A minibinder against an Enterobacterales diphosphoinositol-polyphosphate diphosphatase

The starting design is a helical minibinder of 90 residues that sits with its third helix against a group of loops on the target, a diphosphoinositol-polyphosphate diphosphatase from Enterobacterales. All structures and binding effects described here are computed estimates, which only experiments could confirm.

Target sequence: MEIKSINDIRYLKFLFIAYFFLLIGCNSRPTDIPVPPENFYQVSEKIYRSGQPTPGEMKWLEAQGIKTIINLREYHSDSDDVKNTQLEAFQVKMNAGRITDEDIIAVLRKINSSSGPVLVHCWHGSDRTGTVIAMYRLIFENWTKEQAITELRKKEYGYHELFFPNIVQYLEEVDISVIKQQVFD

Starting design: MLDGFTPEEKEQAVRLATRANRQVYGKGDEDEIADQLENGQDDPEALIHNAAALFDFLEDAQDEPDVLSPDDFALAQRLYMVLIDALLEL

This is the structural model for those sequences.
Amino acid sequence: MEIKSINDIRYLKFLFIAYFFLLIGCNSRPTDIPVPPENFYQVSEKIYRSGQPTPGEMKWLEAQGIKTIINLREYHSDSDDVKNTQLEAFQVKMNAGRITDEDIIAVLRKINSSSGPVLVHCWHGSDRTGTVIAMYRLIFENWTKEQAITELRKKEYGYHELFFPNIVQYLEEVDISVIKQQVFD
Amino acid sequence: MLDGFTPEEKEQAVRLATRANRQVYGKGDEDEIADQLENGQDDPEALIHNAAALFDFLEDAQDEPDVLSPDDFALAQRLYMVLIDALLEL
């Protein structure tokens, strides 16, 4: 995203304050209570999205009938978080600033091979998660790139477009046929 | 714009920002990043680029002391806030 005017900079100042407070606020959340994870939404009958679930939130997800948790974070493993559940934990390490076909294919292959409902998450459930959901729409539901990018940009999901404009660029440039061939081979 | 940092803190802040850039973007030149952090207070693209790298890096390193020590995490947060403050002054 280009900064084109002083009003754009002033708007961004309000967003920066919100970004800072979100980072601090996430550290105080109780870990044992079985409630929905932050930023939790149903995408389809099979796919859900969220921010990082706590161990209590993993129990809540299991109770909703979710079977598989796909973690997109680089350093965090869900293994300890799911150990008191029957959830399968699967990880594909992704970087919001550097989206690759290889990582997308790995996630979509896991979704394709899963027999039950799947939750996809990163830390906020916004950038890497939004990218995966956009690709799910393109590959599994044959949405247009415009439709998938419009969903990515819905305010409730919290995509940090100022920081990661490369995500929209990836979605605009990705070769759908190549991805489908490797996901469905 | 690193006036509140000791010389040792400046060196470590540059290393952390470089690590964040390399992790998040797959590349990052330490000398270029050092110059951006020291002299880039009126360069919104450099400020945003480095702030975004630290934002994503810190989120994934949250509560992972084997990845990033508490002291390094706090220093990276301070650097992030300096970049945000610089953006707010534009």

On binder helix 3, Ile48, Ala51, Ala52 and Phe55 gather around the target's Phe163. Further along, Asp56 forms a salt bridge with target Arg128, and Asp60 pairs with target Arg73 and Arg128. From binder helix 1, Gln23 hydrogen-bonds to target Glu74, Tyr75 and Asn95, while Tyr25 rests on target Gly97. Helix 4 lies against the target's Lys13, Phe16 and Phe20. Each mutant is made from, and compared with, the best design so far, called the reference.

Phenylalanine in place of Tyr80, on binder helix 4, is predicted to diminish binding. Either ring lies against target Phe163, so the contacts do not explain why losing the hydroxyl matters. Tyr80 stays.

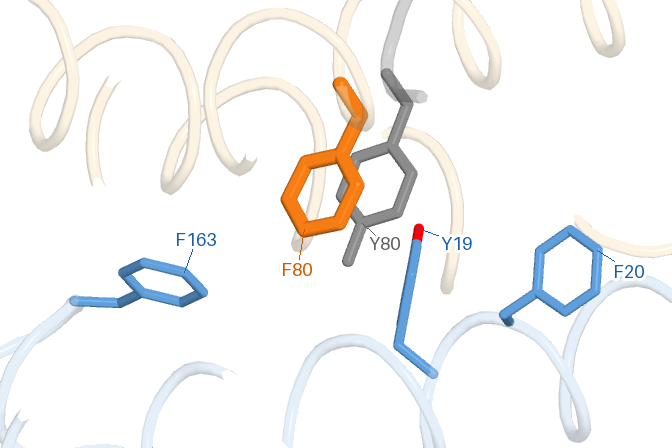
Phenylalanine (orange) in place of binder Tyr80 (gray), with target Tyr19, Phe20 and Phe163 in blue. Here and below, any dashes link polar atoms that lie close in one sampled model; only those that persist from model to model count as bonds in the text.

A mutant with threonine in place of Asp56 and phenylalanine in place of Glu64 scores far below the reference. Binder Asp56 pairs with target Arg128 and touches Phe164, while Glu64, in a binder loop, lies against target Tyr75 and hydrogen-bonds to His76. The mutant cannot be placed reliably on the target. Losing these polar interactions is a plausible cause, but the blame cannot be divided between the substitutions, and neither is kept.

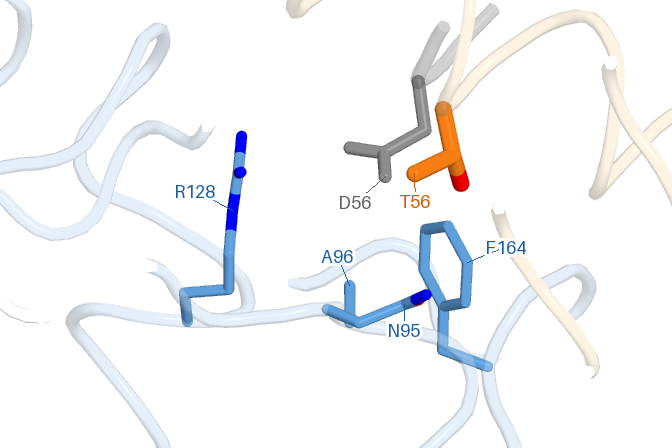
Threonine in place of binder Asp56, with target Asn95, Ala96, Arg128 and Phe164.

With alanine in place of Tyr25 and asparagine in place of Asp60, predicted affinity decreases sharply. No dependable bound structure emerges. Alanine removes the ring that covers target Gly97, and asparagine keeps the shape of aspartate without the charge that suits target Arg73 and Arg128. Either loss could matter, and both substitutions are dropped.

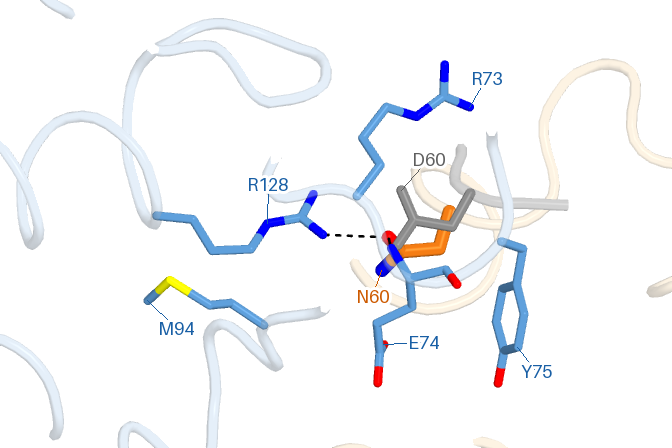
Asparagine in place of binder Asp60, with target Arg73, Glu74, Tyr75, Met94 and Arg128.

Glutamine in place of Val24, on binder helix 1, is predicted to diminish binding greatly. The valine only grazes target Asn95, Gly97, Arg98 and Phe164, yet the mutant's position on the target becomes uncertain. A longer, polar side chain may not fit this space, so valine remains.

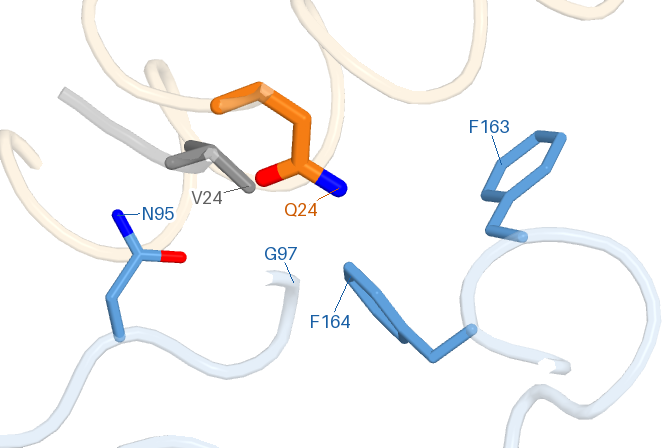
Glutamine in place of binder Val24, with target Asn95, Gly97, Phe163 and Phe164.

Valine in place of Ile33, on binder helix 2, scores below the reference and is not kept. Neither residue has a lasting contact with the target. The smaller side chain might loosen the binder's own packing, but the interface offers no explanation.

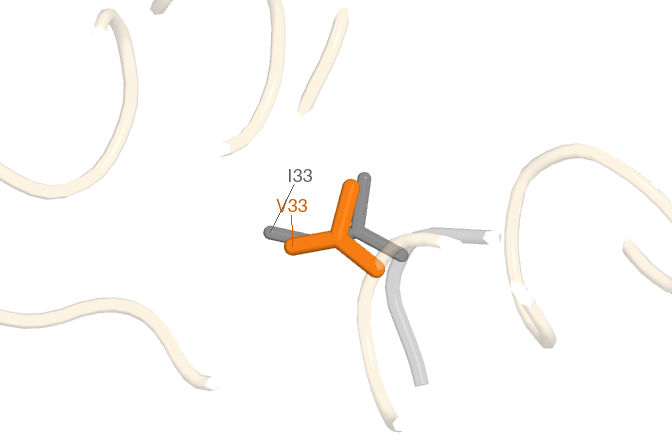
Valine in place of binder Ile33, with no target residue near enough to show.

Phenylalanine in place of Tyr25, on binder helix 1, is predicted to boost binding greatly. The ring still rests on target Gly97 and now also meets Phe164. Only a hydroxyl is removed, which suggests that a fully nonpolar ring settles better beside the target's aromatic side chain. This mutant becomes the reference.

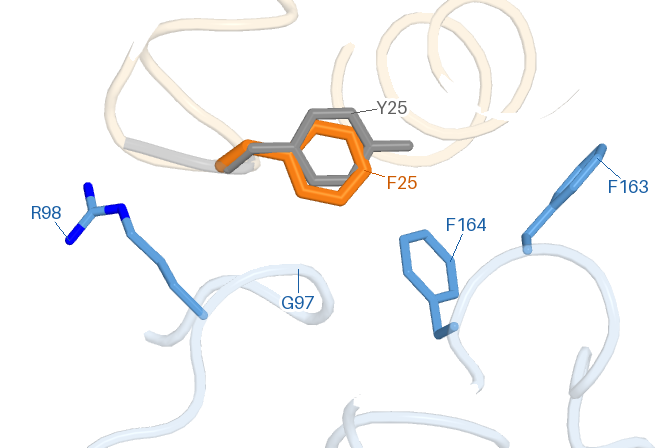
Phenylalanine in place of binder Tyr25, with target Gly97, Arg98, Phe163 and Phe164.

Tryptophan in place of Ile48, together with methionine in place of Phe57, scores far below the new reference. Both sit on binder helix 3, where Ile48 now touches target Leu162 and Phe57 lies against target Tyr75. The mutant has no trustworthy bound arrangement. Tryptophan may be too bulky, or flexible methionine a poor substitute for a ring, but the effects are not separated. The pair is discarded.

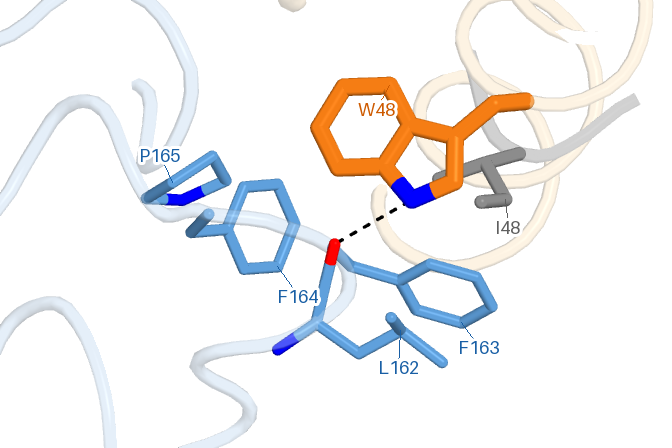
Tryptophan in place of binder Ile48, with target Leu162, Phe163, Phe164 and Pro165.

With phenylalanine in place of Gln23, on binder helix 1, predicted affinity decreases. The ring preserves the packing against target Glu74 and Tyr75, and a backbone hydrogen bond to target Arg98 survives. However, it cannot make the amide's hydrogen bonds to target Glu74, Tyr75 and Asn95, which probably accounts for the decline. Nearby, binder Phe25 loses touch with target Phe164, although binder Asp60 gains a hydrogen bond to the backbone of target Tyr75. Gln23 is retained.

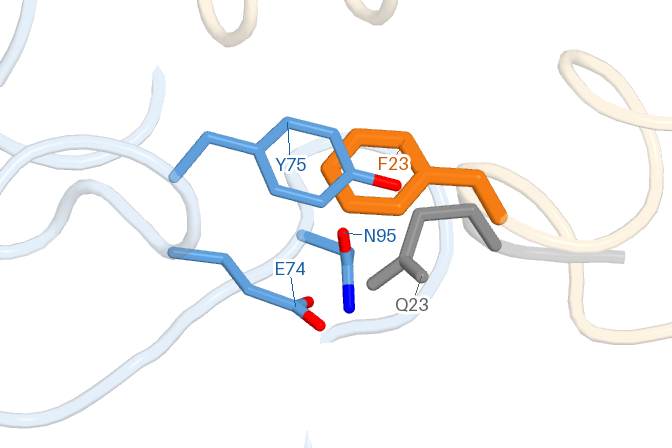
Phenylalanine in place of binder Gln23, with target Glu74, Tyr75 and Asn95.

Glycine in place of Asp63, in the binder loop after helix 3, leaves predicted affinity about the same. The aspartate only brushes target Asn27 and glycine makes no consistent contact, so there seems little to lose here. The reference is unchanged.

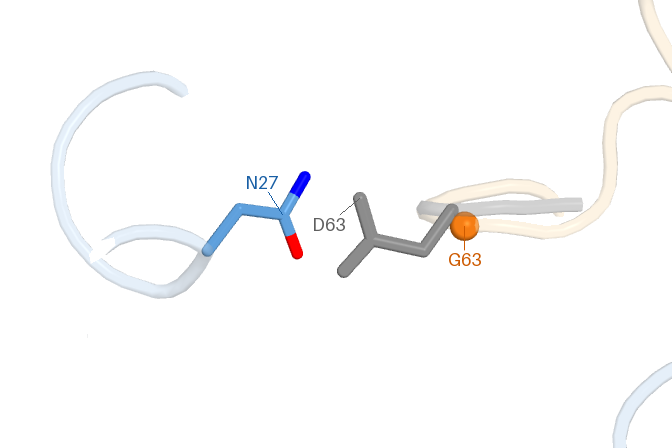
Glycine in place of binder Asp63, with target Asn27.

Valine in place of Ala61, on binder helix 3, scores about level with the reference. The larger side chain turns a marginal contact with target Tyr75 into real packing. Meanwhile binder Asp60 stops packing against target Glu74 and Tyr75, and binder Asp56 loses the hydrogen bond it makes in the reference to the backbone of target Ala96. Gains and losses may cancel, and alanine stays.

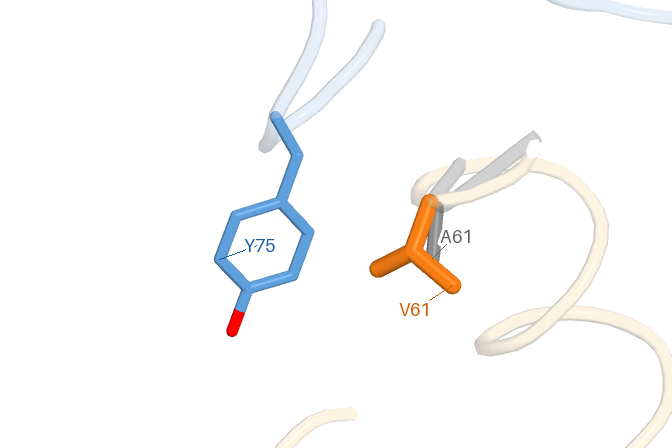
Valine in place of binder Ala61, with target Tyr75.

Isoleucine in place of Phe55, combined with glutamate in place of Asp63, is predicted to diminish binding severely. On binder helix 3, Phe55 spans target His124, His160 and Phe163. Isoleucine keeps target Phe163 and reaches Tyr19 but leaves the histidines, and binder Glu59 also stops packing against target His124. Binder position 63 merely skims target Asn27 either way. The lost ring is the likelier cause, though it is not tested alone. Neither substitution is carried forward.

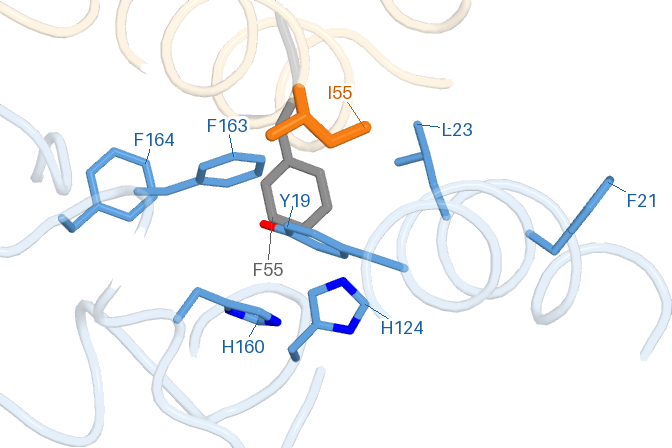
Isoleucine in place of binder Phe55, with target residues including Tyr19, His124, His160 and Phe163.

With glutamate in place of Met81, on binder helix 4, predicted affinity increases. Although Met81 touches target Phe20 in the starting design, it has no stable target contact in the reference, and neither does glutamate. The binder shifts, bringing its Ile48 against target Met1 and its Phe55 against target Leu12 and Phe16, while its Asp60 stops packing against target Tyr75. The benefit therefore appears indirect. Glu81 joins Phe25 in the reference.

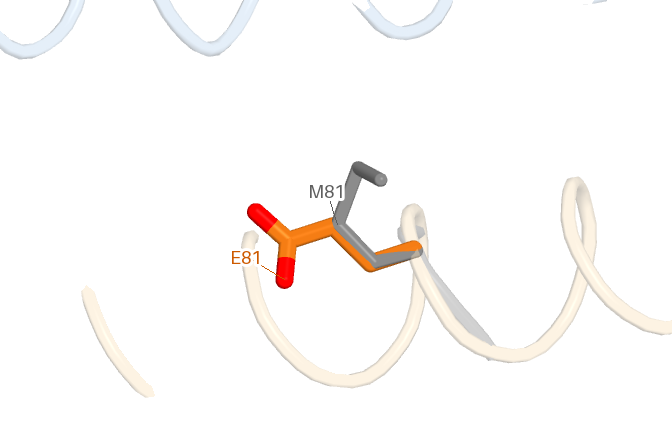
Glutamate in place of binder Met81, with the old binder overlaid on the new pose and no target residue near enough to show.

Threonine in place of Asp56, this time alone, scores far below the reference. The salt bridge to target Arg128 and the hydrogen bond to the backbone of target Ala96 disappear, and threonine makes only glancing contact with target Ala96 and Phe164. The binder's recently gained contacts with target Met1, Leu12 and Phe16, made by its Ile48 and Phe55, also go. Threonine seems to give up the aspartate's interactions without replacing them, and its branched side chain may sit poorly in the helix. It is not adopted.

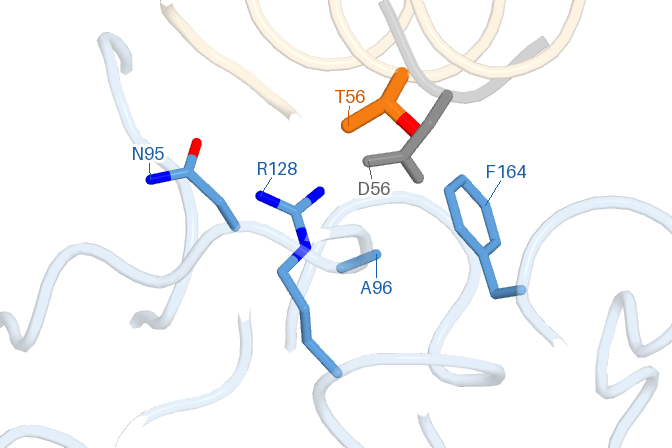
Threonine in place of binder Asp56, beside target Asn95, Ala96, Arg128 and Phe164.

With serine in place of Asp60, on binder helix 3, predicted affinity decreases steeply. The aspartate forms salt bridges with target Arg73 and Arg128 and hydrogen-bonds to the backbone of Glu74, and without it no reliable complex is predicted. Short, neutral serine presumably cannot hold the arginines, a reading that also fits the earlier mutant carrying asparagine here. Asp60 stays.

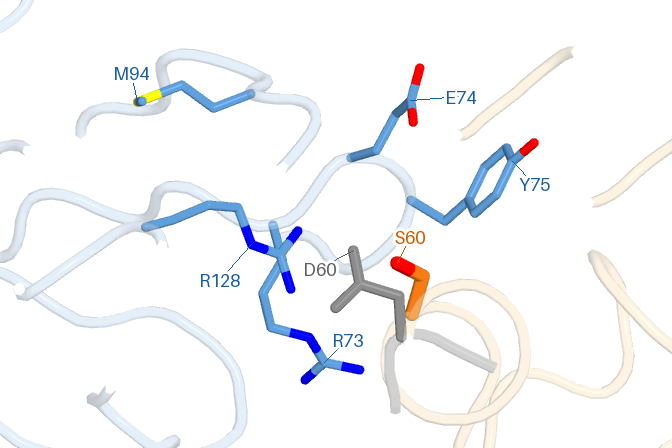
Serine in place of binder Asp60, with target Arg73, Glu74, Tyr75, Met94 and Arg128.

Tyrosine in place of Phe25, a return to the starting residue, is predicted to diminish binding greatly. The ring keeps target Gly97 but loses Phe164. The binder also moves, breaking the hydrogen bond from its Gln23 to target Asn95 and its contacts with target Met1 and Leu12. The hydroxyl thus appears unfavorable with or without binder Glu81, and phenylalanine is kept.

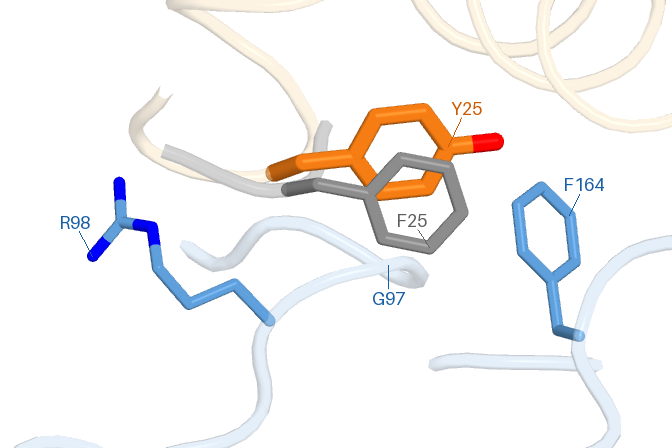
Tyrosine in place of binder Phe25, with target Gly97, Arg98 and Phe164.

Valine in place of Ala61, now in a binder carrying Glu81, leaves predicted binding essentially unchanged. Valine again settles against target Tyr75. Other contacts are traded: among them, binder Phe55 gains target Leu15 and binder Phe73 gains target Tyr19, while binder Phe25 loses target Phe164. Added bulk here seems to bring no net benefit, so the reference stands.

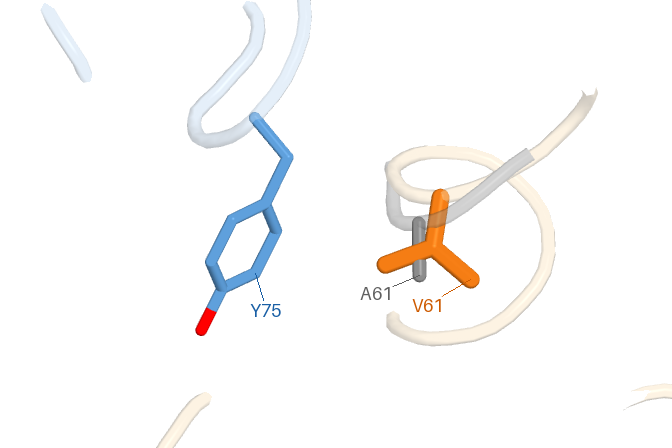
Valine in place of binder Ala61, beside target Tyr75.

A mutant with aspartate in place of Gly4 and serine in place of Asp56 scores above the reference. Binder position 4 lies in a loop and has no persistent target contact before or after. Serine stays against target Phe164 but gives up the bonds to Arg128 and Ala96. The binder shifts, losing contact with target Met1 and Leu12, and its Glu59 now forms a salt bridge with target Arg128. That replacement pairing, absent with threonine, may explain why serine is tolerated, but neither substitution can be credited alone. Both are kept.

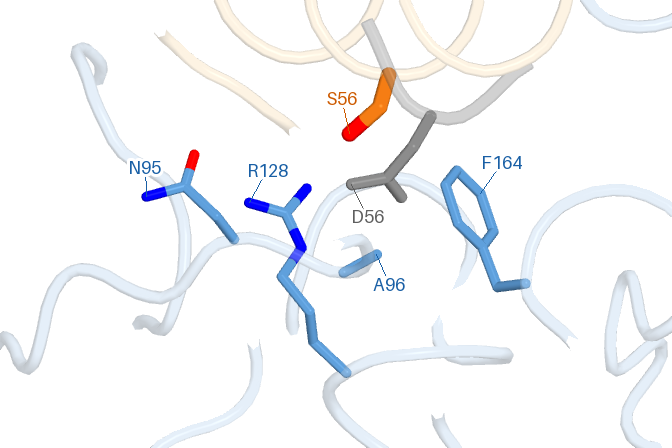
Serine in place of binder Asp56, with target Asn95, Ala96, Arg128 and Phe164.

The best design overall carries Asp4, Phe25, Ser56 and Glu81. It scores far above the starting design, and its interface is predicted with confidence.

Final design: MLDDFTPEEKEQAVRLATRANRQVFGKGDEDEIADQLENGQDDPEALIHNAAALFSFLEDAQDEPDVLSPDDFALAQRLYEVLIDALLEL

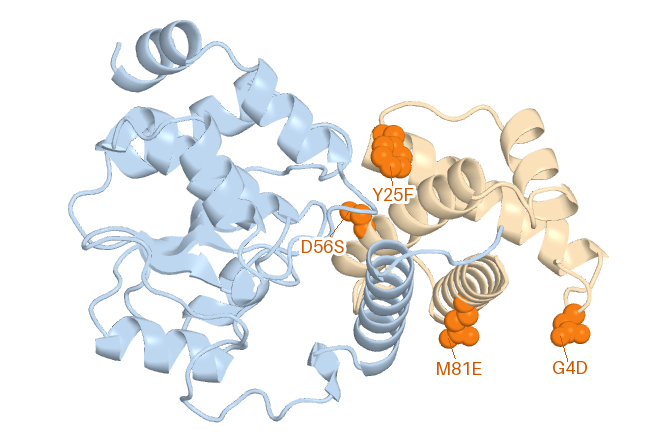
The final complex, with the target in pale blue, the binder in pale orange and the side chains that differ from the start as orange spheres.

The predictions favor a binder that offers acidic side chains to the target's Arg73 and Arg128. Binder Asp60 is central, with Asp56 or Glu59 also pairing with target Arg128. Beside this charged center, they favor a hydrogen-bonding glutamine at binder position 23 and a nonpolar phenylalanine at 25, over target Gly97. Binder Ile48, Ala51, Ala52 and Tyr80 cover the hydrophobic stretch from target Leu162 to Phe164. Aromatic rings at binder positions 55 and 57 appear to suit the target's histidines and Tyr75 respectively, although that evidence comes from paired substitutions, as does the support for Ser56 with Asp4. Glutamate at binder position 81 is favored without making a steady contact.

In the binder, the predictions argue against a neutral residue at 60, threonine at 56, tyrosine at 25 and glutamine at 24, and less strongly against phenylalanine at 23 or 80 and valine at 33. Valine at 61 and glycine at 63 are tolerated but bring no predicted gain.